# Designing a minibinder against a DUF6924 domain-containing protein

The target is a DUF6924 domain-containing protein from Alphaproteobacteria.

Target sequence: MIPIDGDRTPLVRTDFSNDRAWERVIEAVSKPSVDGFLANLNPVNDHRYDNADPFKLAEEADANTNVALIVIADSRTMIEPQMPLLCVDPIPPGGQFRCIPAELWGVENNVSLANMDFSEFASAVEADGVFRGFQD

Starting binder: RLTREERREELRRMLEEDPELAAAIEAAFDAALEETGDIEEALILLQREAQQSDDARVRDGAGFIYFQMRRFLR

A model of the two together, with the target as the first chain:
Amino acid sequence: MIPIDGDRTPLVRTDFSNDRAWERVIEAVSKPSVDGFLANLNPVNDHRYDNADPFKLAEEADANTNVALIVIADSRTMIEPQMPLLCVDPIPPGGQFRCIPAELWGVENNVSLANMDFSEFASAVEADGVFRGFQD
Amino acid sequence: RLTREERREELRRMLEEDPELAAAIEAAFDAALEETGDIEEALILLQREAQQSDDARVRDGAGFIYFQMRRFLR
């Protein structure tokens, strides 16, 4: 079961092959935006979730928690230079998109505080499926 | 599980039912406005400071106010 930490959005580690890569993810998501904003995260670094299926995690979250968003650091996150995090909508019918750490604050703040829908970010991804911010 | 509309109503109700929390957020905004001299900069400062709080209600309440006020400015 994903642990609950108040209003914080879970950041679930699912690849345990490289601790240094995980540390880089944590460092990256902890860097404030230009306005000083942060994603409000609860990092979940538990081997129980090694190779966990995002669909199963979404089902668990929907059944057991009130979170509006799950963020997953998986093998692709750990390997790629831009560390694309997997954002998962736990509310059926679900949905997924990738987000770079520098833009996660906007996804997390807006979705968790009900200012924007998950789909608004999912529809704004670039051609490779990665959200890198809204075009200004 | 709460829909987005239910979550917004939950946040609104939290502030209505906790006048001490609402007053604390308002006072923090007023101080930020006095410091910055600009409503948009004051909202940014309020949200930045509130995100450092250990109190989930302060973080949620300030965040809700920030986004509500930003909608009226834009």

All structures and binding outcomes here are computed predictions, not measurements.

1. R8Q changes the binder's Arg8, in helix 1, which hydrogen-bonds to the backbone of target Ala114. Is a colleague right to expect poorer binding than with the starting design? No, predicted binding is far stronger, and this variant becomes the running best. Gln8 keeps the hydrogen bond, and binder Arg48 now also rests against target Phe37. A neutral amide apparently suffices here, though the contacts hardly explain so large a gain.

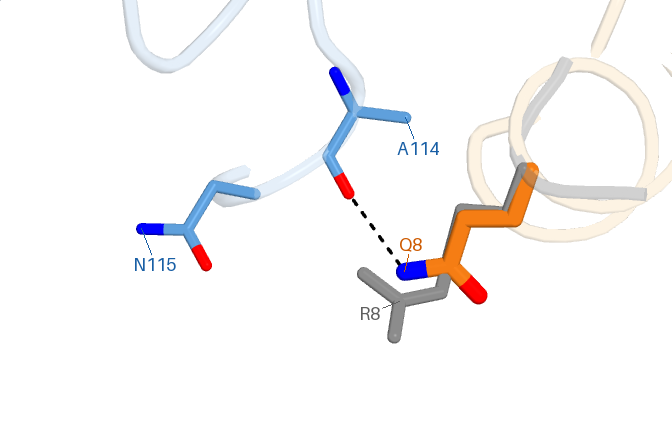
R8Q beside target Ala114 and Asn115, with the old side chain gray, the new one orange and target residues blue. Only one of the repeated predictions is pictured each time, with dashes for its possible hydrogen bonds; the text goes by what most predictions agree on, which may be fewer bonds.

2. The binder's Phe67, in helix 4, nestles against target Asn109, Asn110, Leu113 and Asn115. What does F67S do? It severely impairs predicted binding, so Phe67 stays. The binder can no longer be placed reliably, probably because small, polar serine cannot fill the ring's space.

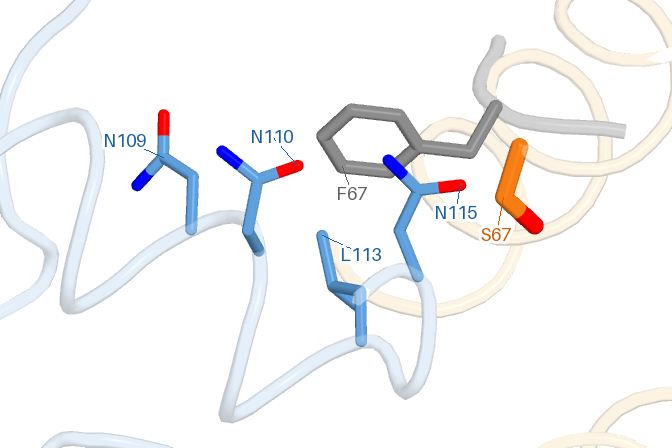
F67S laid onto the earlier design's pose, with target Asn109, Asn110, Leu113 and Asn115.

3. F67M puts methionine in place of that same ring, beside target Leu113 and the asparagines. Would you keep it or drop it? Drop it; modelled binding suffers badly. The bound arrangement is again uncertain, suggesting that a flexible hydrophobic chain cannot replace a flat, rigid ring.

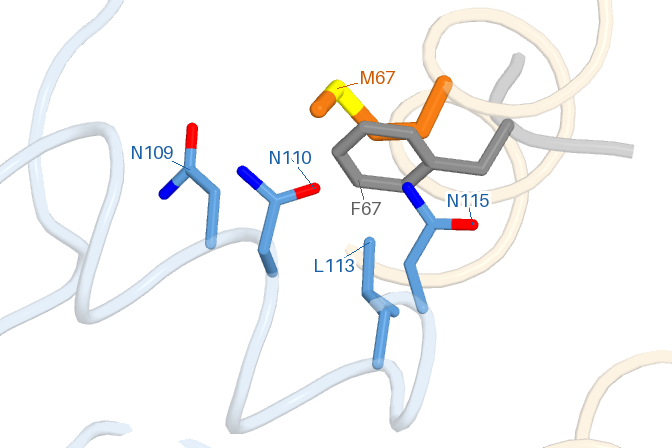
F67M with target Asn109, Asn110, Leu113 and Asn115.

4. The binder's Ala56, in helix 4, lies against target Asp7. What is the predicted outcome of A56R? A large reduction in binding, so Ala56 remains. Arg56 touches Asp7 without forming a salt bridge. Binder Arg59 gains a hydrogen bond to that aspartate's backbone, while binder Asp60 loses contact with it. The added bulk may unsettle this patch.

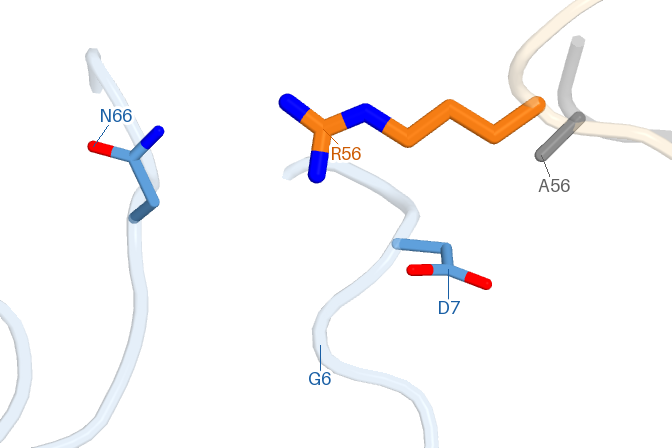
A56R with target Gly6, Asp7 and Asn66.

5. The binder's Asp60, in helix 4, touches target Leu113 and the similarly charged Asp7. Is it true that D60H is predicted to bind more poorly than the running best? Yes, far more poorly, and Asp60 is retained. Removing a repulsion sounds helpful, but no dependable complex emerges, leaving the cause unclear.

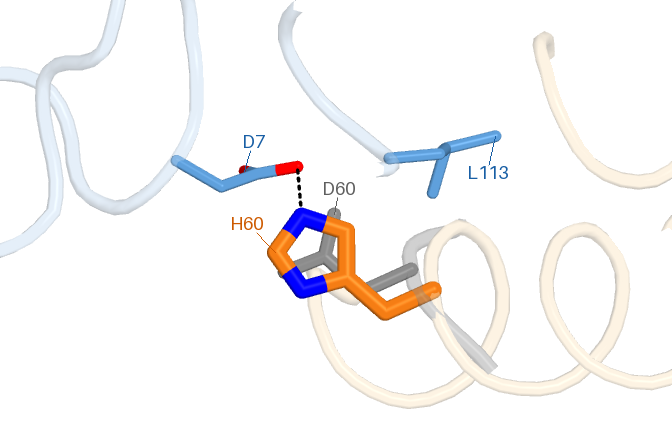
D60H with target Asp7 and Leu113.

6. The binder's Gln47, in helix 3, leans on target Phe37. How does Q47F affect binding? It enhances predicted binding and joins R8Q in the running best. Phe47 still meets Phe37 and also reaches target Asn109 and Leu113, while binder Gln8 settles against target Ala114. The ring likely covers this largely hydrophobic patch better than a polar amide.

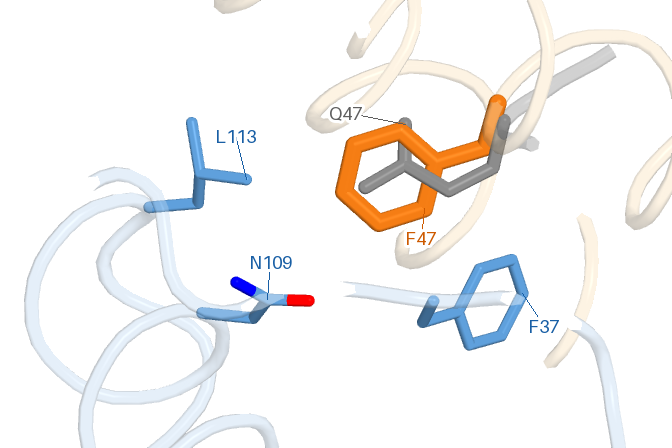
Q47F with target Phe37, Asn109 and Leu113.

7. The binder's Arg4, in helix 1, lies along target Ala114, Met116 and Asp117, forming a salt bridge to Asp117 and a hydrogen bond to the target's Asn115 backbone. Would you keep R4K? Either way; computed binding is about the same, and the running best retains Arg4. Lysine loses the hydrogen bond but preserves the packing and salt bridge, which seem to matter more.

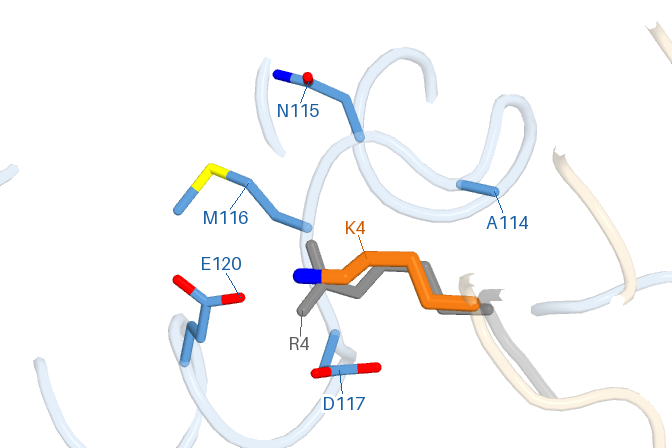
R4K with target Ala114, Asn115, Met116, Asp117 and Glu120.

8. The binder's Asp54, in a loop, only grazes the target's Arg8. What comes of D54E? No meaningful shift in predicted binding, so Asp54 stays. Glu54 makes no lasting target contact, and swapping one acid for another at the rim probably matters little.

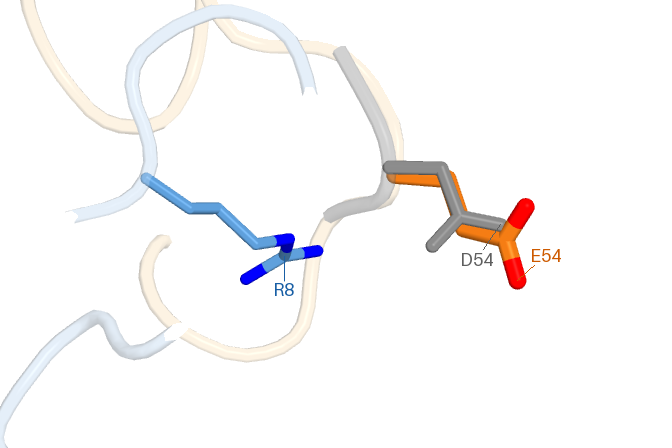
D54E with target Arg8.

9. The binder's Tyr66, in helix 4, rests on target Phe37. Is a colleague right to expect weaker binding from Y66I? Yes, it is predicted to be far weaker, and the edit is discarded. The binder's placement becomes uncertain. Shorter, branched isoleucine may be unable to reproduce the contact between aromatic rings.

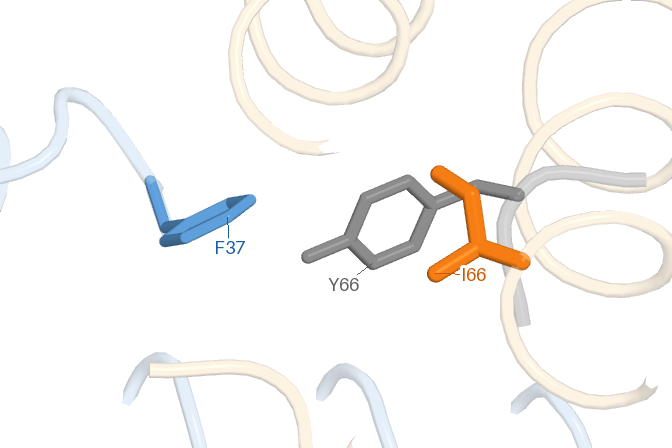
Y66I with target Phe37.

10. The binder's Gln52, in helix 3, just brushes target Leu38. What does Q52Y do? It greatly impairs modelled binding, so Gln52 remains. Tyr52 does press against Leu38, but binder Gln8, Leu11 and Phe67 lose their packing against target Ala114, Leu113 and Asn109, respectively. The larger ring may win its local contact by shifting the binder away elsewhere.

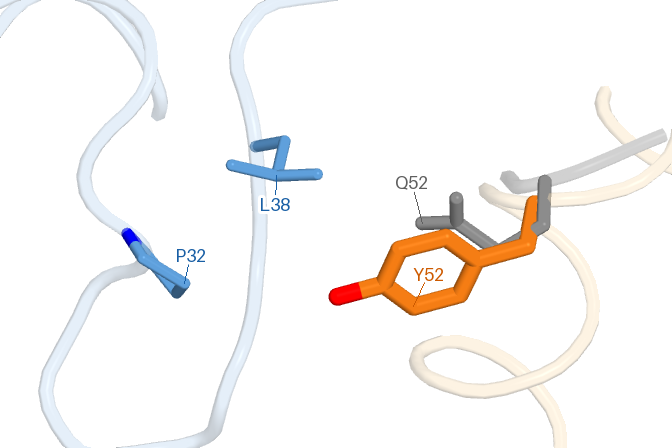
Q52Y with target Pro32 and Leu38.

11. The binder's Arg7, in helix 1, hydrogen-bonds to the backbone of target Ser112 and touches target Ala114. Would you keep or drop R7F? Drop it; predicted binding suffers heavily. No trustworthy arrangement is found, plausibly because a phenyl ring cannot donate that hydrogen bond.

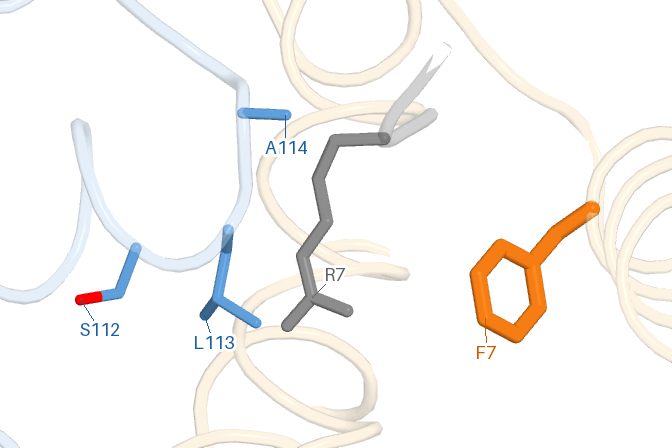
R7F laid onto the earlier design's pose, with target Ser112, Leu113 and Ala114.

12. F67W enlarges the binder ring that meets target Asn109, Asn110, Leu113 and Asn115. What is the outcome? A steep reduction in predicted binding, so Phe67 stays. Trp67 holds only Asn110 and Asn115, and binder Gln8 loses its packing on target Ala114. Taken with serine and methionine, this suggests a site closely matched to phenylalanine's shape.

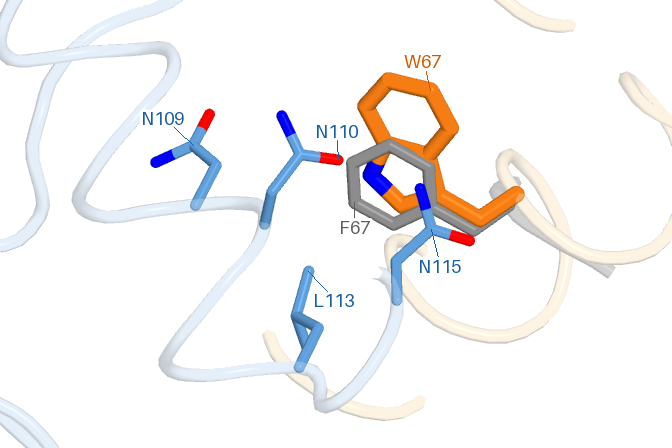
F67W with target Asn109, Asn110, Leu113 and Asn115.

13. A56K replaces the binder alanine that touches target Asp7 with lysine. Is it true that predicted binding falls below the running best? Yes, it is weaker, and Ala56 is kept. Like arginine, lysine contacts Asp7 without a salt bridge, and binder Arg7 loses its hydrogen bond to target Ser112. A long side chain here may disturb how the binder sits.

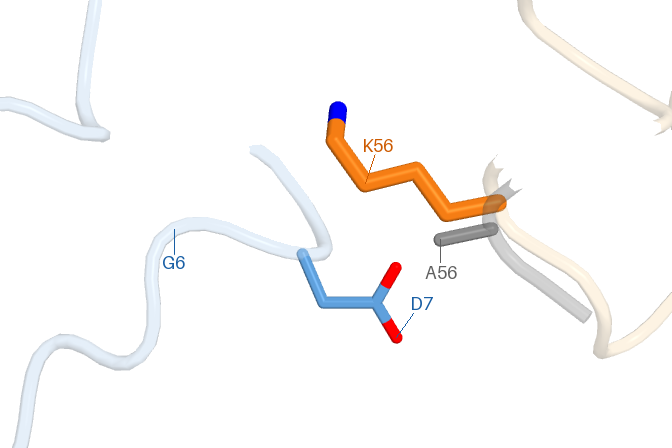
A56K with target Gly6 and Asp7.

14. The binder's Arg59, in helix 4, forms a salt bridge with target Asp7 but lies near the target's positive Arg8. What does R59E do? It sharply impairs computed binding, so Arg59 remains. Glu59 merely skims target Asn40, and binder Ala56 loses contact with Asp7. The reversed charge probably repels Asp7, with no compensating bridge to target Arg8.

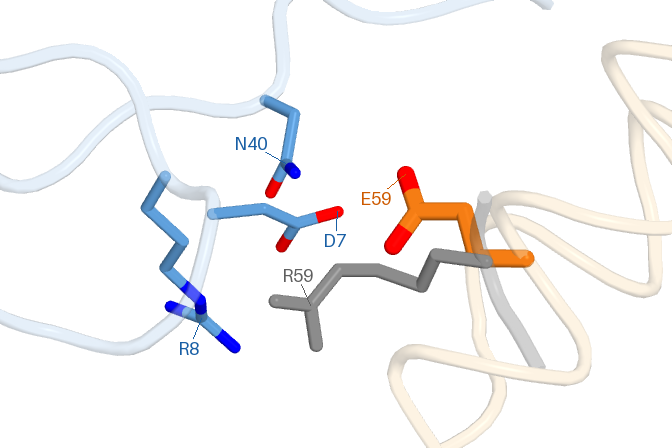
R59E with target Asp7, Arg8 and Asn40.

15. R4W replaces the binder arginine that runs along target Ala114 to Asp117 and pairs with that aspartate. Would you keep it? No, drop it; predicted binding suffers greatly. The complex cannot be modelled with confidence. Since lysine is tolerated, lost charge or the indole's bulk is the likely cause.

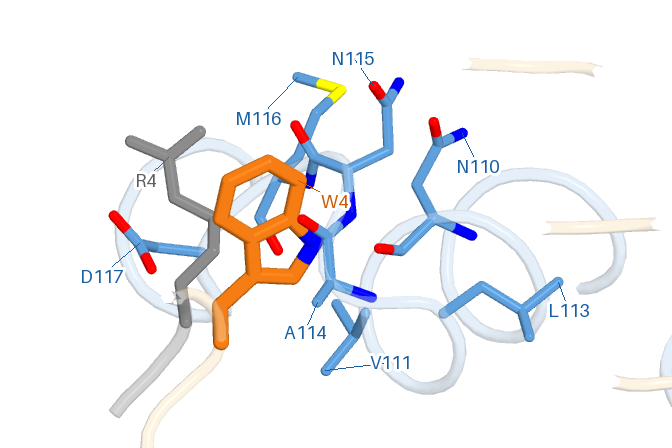
R4W laid onto the earlier design's pose, with target Asn110, Val111 and Leu113 through Asp117.

16. A56I puts a branched hydrophobic residue where the binder's alanine meets target Asp7. What is the predicted outcome? A reduction in binding, so Ala56 stays. Ile56 only grazes target Asp7 and Asn40. Binder Arg59 trades its bridge to Asp7 for one to target Glu108 and now touches target Asn40 and Leu113, while binder Gln51 loses its hydrogen bond to target Asn109. Every larger residue tried here fares worse, which points to size as the problem.

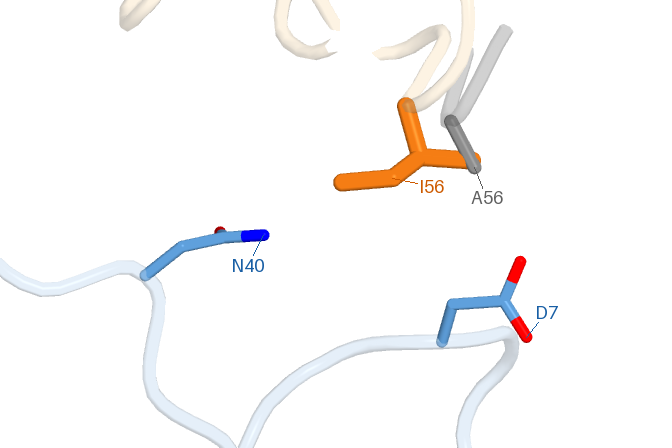
A56I with target Asp7 and Asn40.

The overall best design carries R8Q and Q47F, has a confidently modelled interface and is predicted to bind far better than the start.

Final binder: RLTREERQEELRRMLEEDPELAAAIEAAFDAALEETGDIEEALILLFREAQQSDDARVRDGAGFIYFQMRRFLR

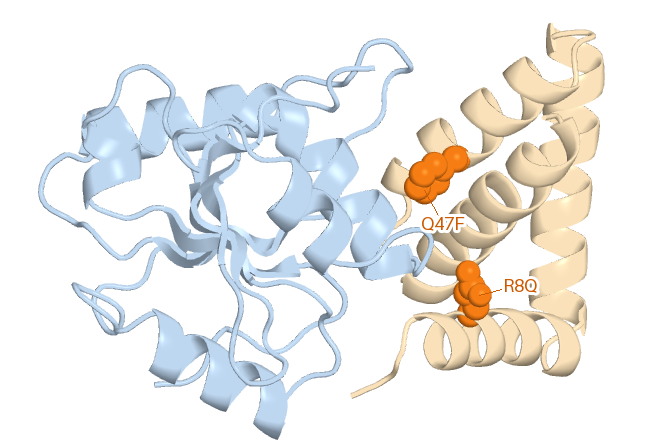
The whole final complex, with the target pale blue, the binder pale orange and side chains that differ from the start as orange spheres.

The predictions favor a binder that covers target Phe37, Leu113 and the neighboring asparagines with aromatic rings: Phe47, Tyr66 and Phe67. Along the target's Ser112 to Asp117 stretch, they favor hydrogen bonds to the backbone from binder Arg7 and Gln8, and a long positive side chain, arginine or lysine, at binder position 4. Near target Asp7, they favor a small Ala56, a positive Arg59 and, for unclear reasons, Asp60 on the binder.

Binder position 54 accepts either acid. The predictions argue against adding bulk at binder positions 52 and 56, placing rings at 4 and 7, reversing the charge at 59, and replacing the rings at 66 and 67.